The target is the bacterial addiction module toxin RelE: MDEGRTRAVTPAWAVEFHEDSDADCPVRDFLDALDRRRAKIVAVIGLLAERGPTLPFPYSSHVRGKVRELRAHYGKERYRVLYFAAPDGVFVLLHALRKSSSEIPEGDVRIAEGRMKRYLEQREGG

The starting binder is a nanobody: QVQLQESGGGLVQAGGSLRLSCAASGSITNDNLAGWYRQAPGKQREFVAISLLGATHYAGSVKGRFTISRDNAKNTVYLQMNSLEPEDTAVYYCNVNIERRPYWGQGTQVTVSA

Predicted structure:
């Protein structure tokens, strides 16, 4: 009854996009549409890869369940990338949005949760 | 199935330079998230650099000394390493996300002597 005592070695901090198919990669598509602004978002993705799960506010914060947000800005524009830490030590980028209110809309959170479920199902099909 | 093959490692004196290559057996473009990681003996693998859609980010310890780049015509990602220090000694791994999967190479050893 003591299997939970060992601290796990932290896995490698790879980052990947969730894709529902080869042509359906929503975070990549969002970034592609942003032109020069995407550099700010790629920087925070890099910080996630560099710092791993301990990436602190204001760069990352909790959203719901396993879903977290990466936080970036370009001037007054606020951007969020919803992600989770997958069991194999990879951060999976699920959904991106430009935030227009103080909270992430419920619909965006549900989109991210659905993609997380599909991501985990896809890995069993490999 | 995509395979990644790192090369370009070796032994170099401090202050020297090396260029690592990561050749993919399949097509890659700027849309594919690519990165370099490294692992020194007895330590956890750590982040070095990423590249995505023309933007890059580097670990603080290598910023200004290392440059990630690509040659998409050759399906290859590079890491130019300048001003090498003994603390850069590690096995270097590339990682590229292709067709809904992360791929990793087997690594290339870099050893920087004082």

The site spans a strand, its flanking loops and neighboring helices. On the target's strand, Val15 and Phe17 meet the binder's Leu33 in CDR1, while Glu16 meets CDR3. The binder's CDR2 lies across a largely nonpolar helical face that includes the target's Ala39, Val42, Ile45 and Gly46, with Arg38 at one end and Glu50 at the other. Numbering is sequential along each chain and follows no antibody scheme. All structures and binding effects here are computed estimates that only experiments could confirm.

The first step is p.Leu52Arg, at a CDR2 leucine that rests against the target's Phe17 and Val42. From what the model says, the edit likely diminishes binding severely. No reliable bound structure emerges, so there are no new contacts to inspect. A long, charged side chain is probably a poor fit between two greasy ones.

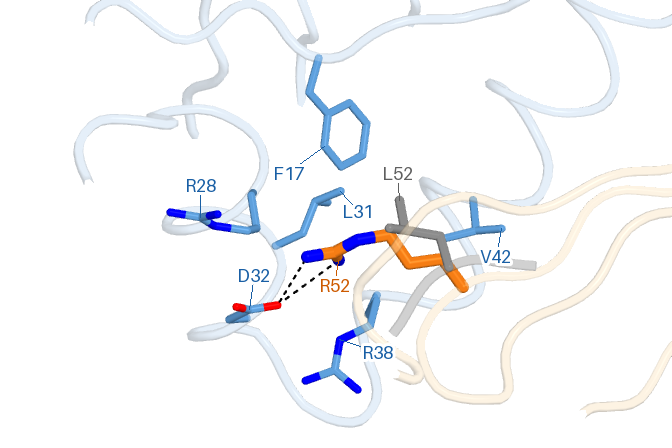
The p.Leu52Arg edit near target Phe17 and Val42, with the old side chain gray, the new one orange and target residues blue. Each close-up shows one of several predicted models, with close polar atoms joined by dashes; a bond that most other predictions lack is treated as absent in the text.

Next, p.Ala55Tyr enlarges a CDR2 residue that sits against the target's Ala39 and Val42. Once it is made, the predicted interaction is undermined. Tyrosine hydrogen-bonds to target Arg38, but the binder shifts, and its Leu53 loses a backbone hydrogen bond to that same arginine. The ring seems too bulky to fit without disturbing its neighbors.

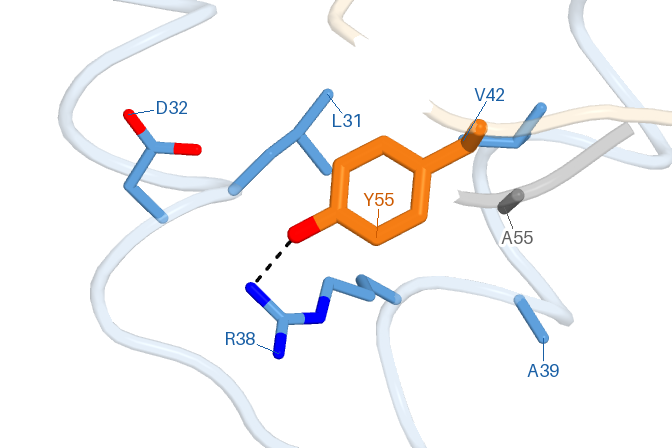
The p.Ala55Tyr edit with target Arg38, Ala39 and Val42.

The following step pairs p.Ile50Pro with p.Arg100Ser. The binder's Ile50 covers target Ile45 and Gly46, while its Arg100 lies along target Glu19 and Ser21, with a backbone hydrogen bond to Glu19. Against the running best, the pair likely loses heavily on binding. The model cannot place it with confidence. Proline may distort CDR2 and serine lacks arginine's reach, but their effects cannot be separated.

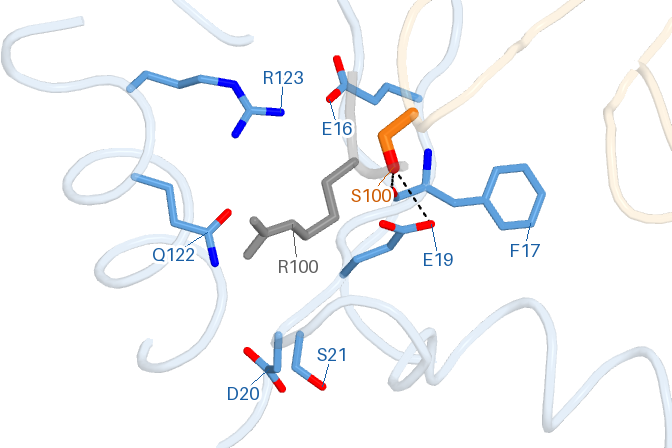
The p.Arg100Ser edit near target Glu19 and Ser21.

With p.His57Leu, the change falls on a CDR2 histidine that touches target Ala43, Gly46 and Leu47 and hydrogen-bonds to Glu50. This variant's predicted binding underperforms the running best. Its placement is uncertain, though leucine's inability to hydrogen-bond to the glutamate is a plausible cause.

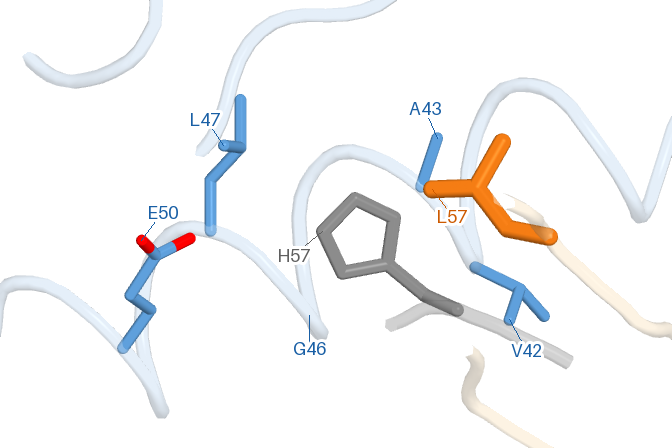
The p.His57Leu edit with target Gly46, Leu47 and Glu50.

Now p.Leu52Glu and p.Arg100Gly come together, replacing the leucine against target Phe17 and Val42 and the arginine beside target Glu19 and Ser21. The model says they likely diminish binding sharply. No dependable complex results. Burying a charge at binder position 52 would be costly, but the missing arginine or a floppier CDR3 could also contribute.

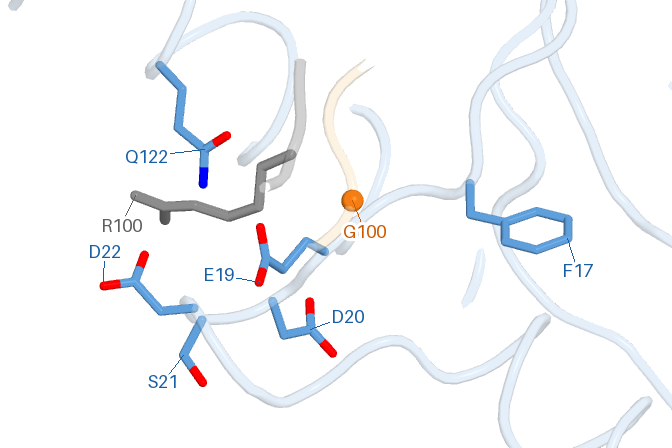
The p.Arg100Gly edit near target Glu19 and Ser21.

In CDR1, p.Leu33Tyr swaps out the leucine that meets target Val15 and Phe17. With this edit made, the modelled interaction is preserved at about the level of the running best. Tyrosine keeps Val15 but loses Phe17, while the binder's Arg100 gains a salt bridge to target Glu19. These changes may offset each other, and the starting design remains the running best.

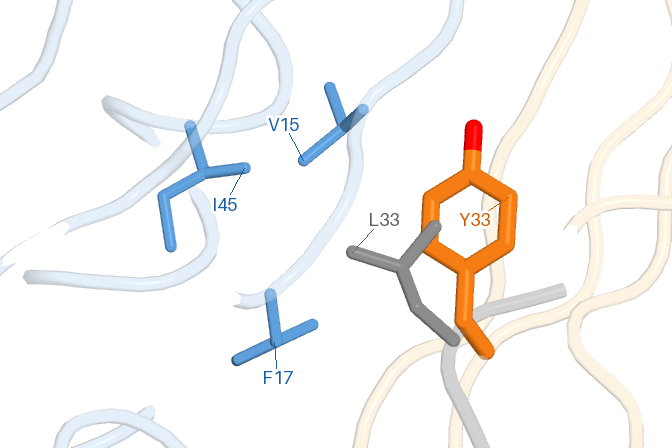
The p.Leu33Tyr edit with target Val15 and Phe17.

Back in CDR2, p.Leu53Phe replaces a leucine that leans on target Leu31 and Arg38 and makes a backbone hydrogen bond to the latter. Against the running best, it likely wins on binding. The hydrogen bond is no longer seen, but the ring keeps both neighbors and also reaches target Arg28 and Asp32. A broad, flat side chain probably covers this mix of leucine and charged residues more fully. The edit is carried forward.

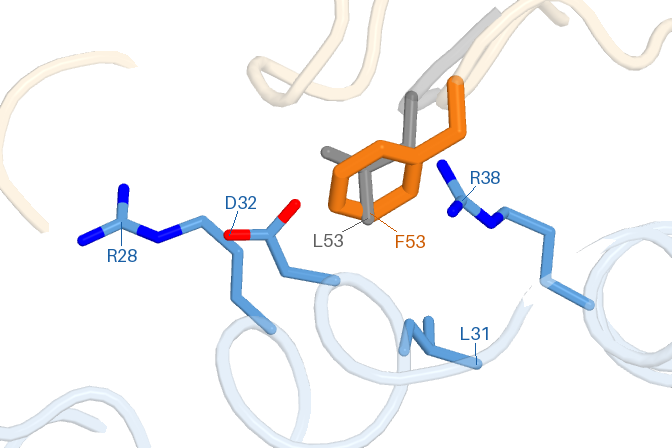
The p.Leu53Phe edit with target Arg28, Leu31, Asp32 and Arg38.

Then p.Leu33Ala shortens the CDR1 leucine, which in the running best touches target Val15. The variant's binding is predicted to underperform the running best. Alanine makes no lasting contact, and the binder's Ile50 also comes away from target Ile45 and Gly46. Position 33 appears to need enough bulk to reach the strand and perhaps to support neighboring packing.

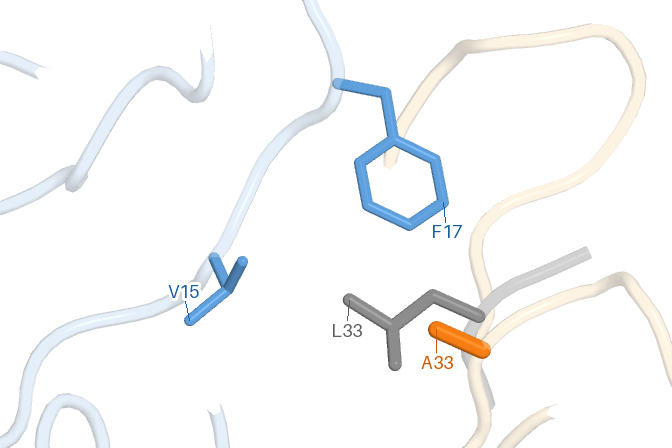
The p.Leu33Ala edit with target Val15 and Phe17.

The next step combines p.Asn30Asp, at a CDR1 residue with no stable target contact, and p.Phe53Leu, at the ring that spans target Arg28, Leu31, Asp32 and Arg38. According to the model, the pair likely diminishes binding. Aspartate finds no partner, leucine falls short of Arg28, and the binder's His57 loses its hydrogen bond to target Glu50. This fits the earlier preference for phenylalanine, though the added charge may matter too.

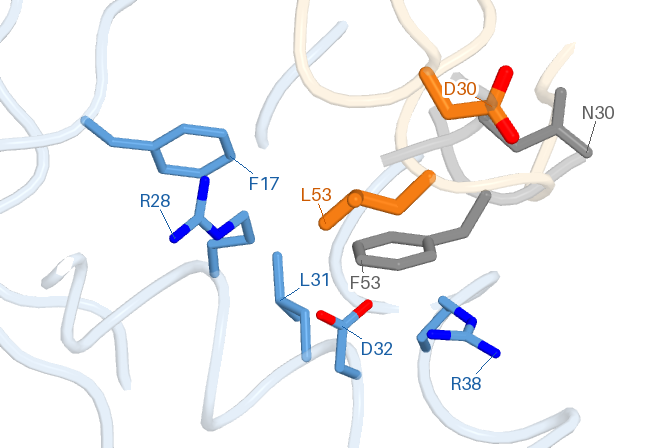
The p.Phe53Leu and p.Asn30Asp edits with target Arg28, Leu31, Asp32 and Arg38.

The edit p.Tyr58Glu changes a CDR2 tyrosine that only grazes target Glu50. Once it is made, the computed interaction is weakened. The new glutamate has no consistent target contact, so contacts explain little. Repulsion from Glu50 or lost support for CDR2 are both possible.

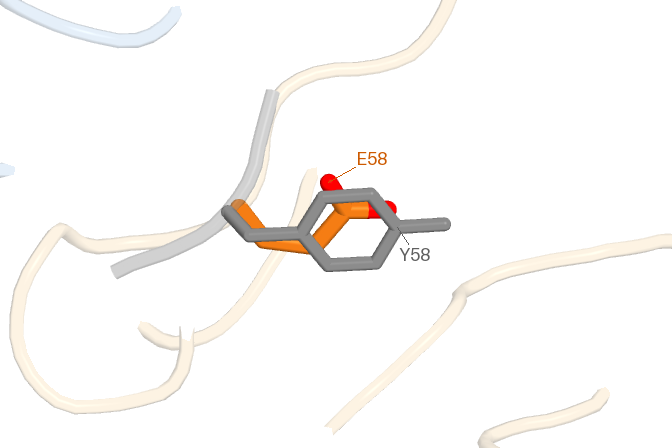
The p.Tyr58Glu edit, with no target residue close enough to draw.

Next come p.Asp31Gly and p.Ala55Val. The binder's Asp31 now forms a salt bridge with target Arg28, and its Ala55 sits against target Ala39 and Val42. Against the running best, the pair likely wins on binding. Glycine gives up the bridge and just brushes target Phe17 and Arg28, while valine keeps alanine's partners. Valine may fill the space more snugly where tyrosine was too large, and glycine may relax CDR1 or ease repulsion from target Asp32. Neither can be credited alone, and both are carried forward.

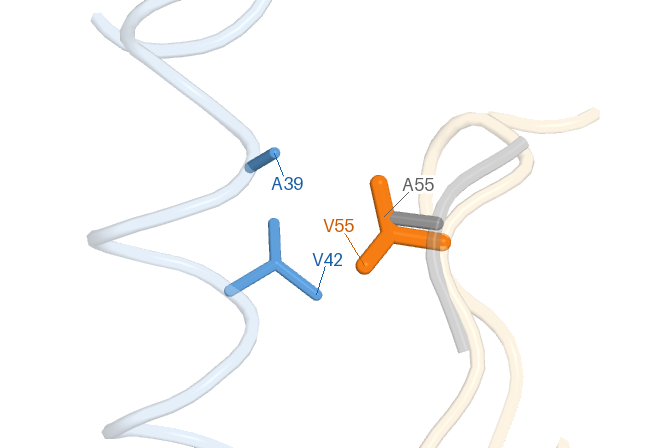
The p.Ala55Val edit with target Ala39 and Val42.

With p.His57Lys, a positive charge replaces the histidine that touches target Gly46 and Leu47 and hydrogen-bonds to Glu50. The variant's modelled binding underperforms the running best. Lysine retains the packing but misses the hydrogen bond, despite its complementary charge. Taken with the leucine result, this suggests that histidine's rigid ring holds a donor just where Glu50 can use it.

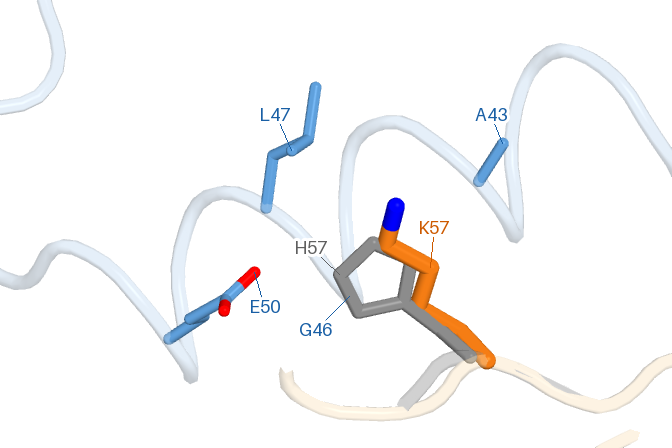
The p.His57Lys edit with target Gly46, Leu47 and Glu50.

The following step joins p.Gly31Asn and p.Asn97Gln. The binder's Gly31 skims target Phe17 and Arg28, and its Asn97 in CDR3 hydrogen-bonds to the backbone of target Val15. From what the model says, these edits likely diminish binding. Asn31 adds no firm contact. Gln97 keeps the bond and packs against target Ala14 and Val15, but the binder moves, and its Leu33, Arg45 and Phe47 all lose contacts. The longer side chain may push it out of register, although either edit could be responsible.

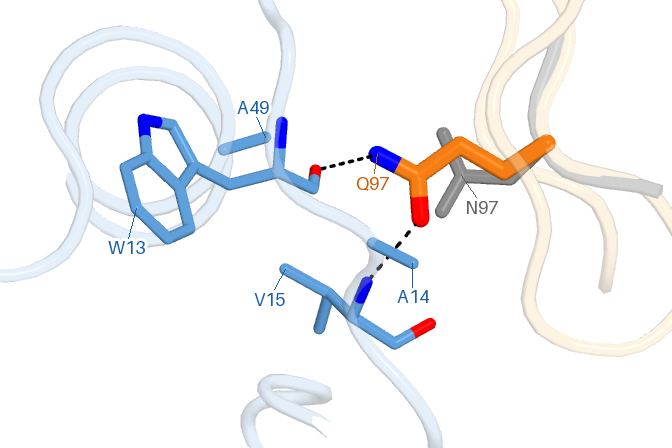
The p.Asn97Gln edit near target Ala14 and Val15, with the old binder overlaid on the new pose.

Then p.Leu33Ile rearranges the branching of the CDR1 side chain that touches target Val15. Once it is made, the predicted interaction is strengthened. Isoleucine contacts target Val15, Glu16 and Phe17, and the binder's Gln44 picks up target Pro11. Branching close to the backbone seems to fit this strand better than the shapes of leucine, tyrosine or alanine. The edit joins the running best.

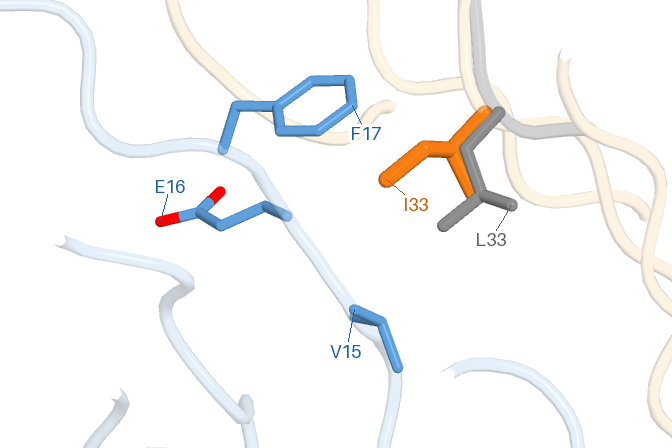
The p.Leu33Ile edit with target Val15, Glu16 and Phe17.

In CDR3, p.Glu99Gly removes a side chain with no regular target contact. Against the running best, it likely ties on binding. Glycine makes no steady contact either, and the binder's Arg100 slips off target Glu19 and Ser21, suggesting that this packing is not essential. The edit is not kept.

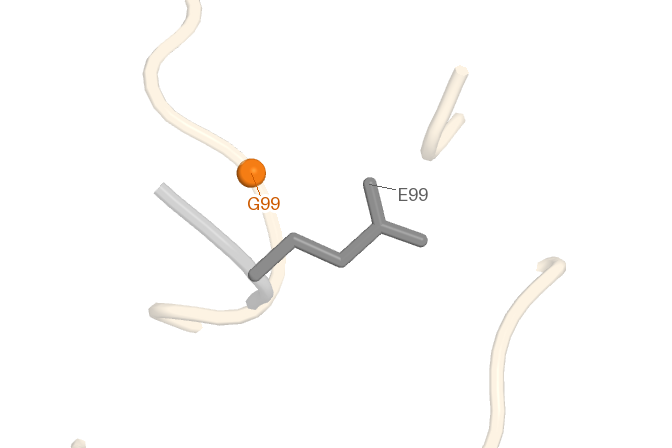
The p.Glu99Gly edit, with the old binder overlaid on the new pose and no target residue close enough to draw.

The edit p.Ala59Lys alters a CDR2 residue at the fringe of target Glu50. The variant's predicted binding parallels the running best, which stays unchanged. Lysine is just as marginal a contact and forms no salt bridge, so a nearby opposite charge apparently offers little by itself.

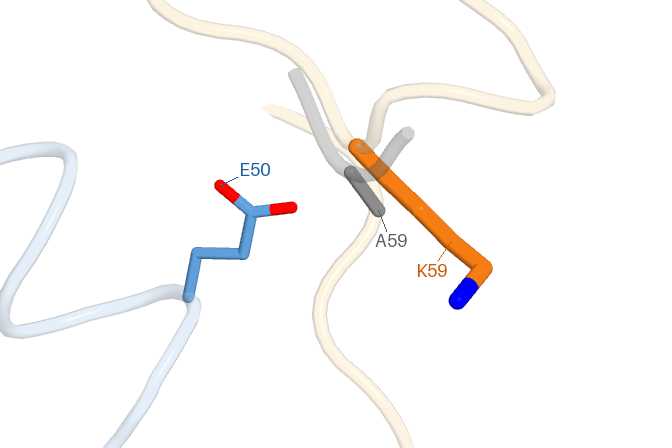
The p.Ala59Lys edit with target Glu50.

Now p.Gly31Ala is paired with p.Tyr58Gly. The binder's Gly31 lightly touches target Phe17 and Arg28, as its Tyr58 does target Glu50. The model indicates that the pair likely diminishes binding greatly. Ala31 has no steady contact, Gly58 still grazes Glu50, and the binder's His57 stops packing against that glutamate. These changes hardly explain so large a drop. Losing tyrosine may loosen CDR2, which would fit the glutamate result there, but alanine could also strain CDR1.

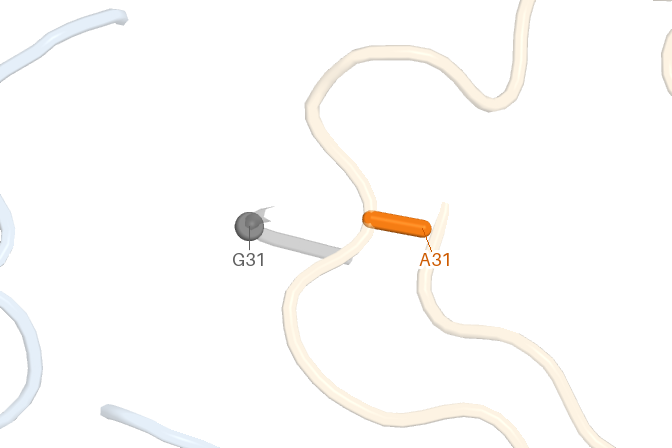
The p.Gly31Ala edit, with the old binder overlaid on the new pose and no target residue close enough to draw.

With p.Asn97Val, a nonpolar side chain replaces the CDR3 asparagine, which now lies against target Glu16. Once the edit is made, the modelled interaction is undermined. Valine still touches Glu16, while the binder's His57 loses its packing against target Glu50. The cause is unclear, but a short polar residue may suit this spot, where asparagine has bonded to the target's backbone in earlier designs.

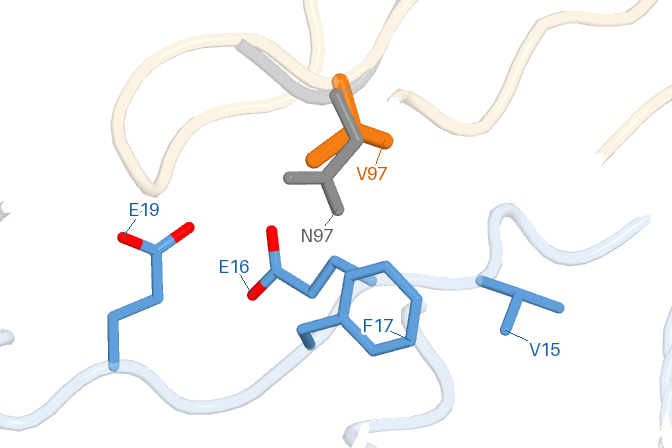
The p.Asn97Val edit with target Val15, Glu16 and Phe17.

The edit p.Arg101Met removes the charge from a CDR3 residue that only skirts target Glu16 and Arg123. Against the running best, it likely ties on binding. Methionine makes the same faint contacts, so the charge probably matters little here. The edit is not kept.

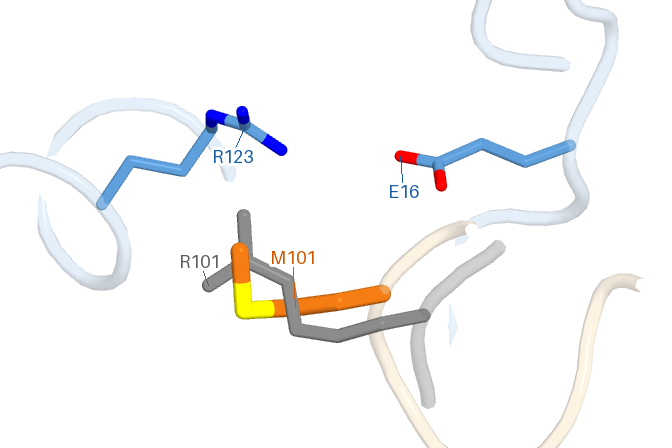
The p.Arg101Met edit with target Glu16 and Arg123.

The best design overall carries p.Asp31Gly, p.Leu33Ile, p.Leu53Phe and p.Ala55Val. It is predicted to bind far better than the start, with a confidently modelled interface. Its sequence is: QVQLQESGGGLVQAGGSLRLSCAASGSITNGNIAGWYRQAPGKQREFVAISLFGVTHYAGSVKGRFTISRDNAKNTVYLQMNSLEPEDTAVYYCNVNIERRPYWGQGTQVTVSA

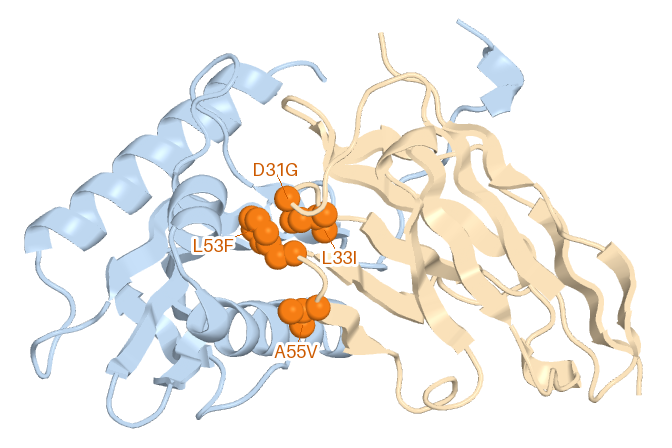
The whole final complex, with the target pale blue, the binder pale orange and side chains that differ from the start as orange spheres.

For this target, the predictions favor closely fitted nonpolar side chains at the center of the interface. That means the binder's Ile33 along target Val15 to Phe17, Leu52 against target Phe17 and Val42, and Phe53 across target Arg28, Leu31, Asp32 and Arg38. A small residue suits binder position 55, beside target Ala39 and Val42, with valine favored in combination with Gly31.

Around that center, they favor the binder's His57 for its hydrogen bond to target Glu50, a short polar Asn97 by the strand, and Tyr58 despite its scant contact. The binder's framework extends the modelled interface, with Tyr37 and Trp104 along target Ala12 to Ala14, and Phe47 and Gly60 at target Glu50. Binder positions 59, 99 and 101 tolerate the substitutions tried, while Ile50 and Arg100 are never tested alone.

The predictions argue against a charge at binder position 52, a large ring at 55, a tiny side chain at 33, and leucine or lysine at 57. Here they reward a well-fitted shape more consistently than a charge placed near its opposite.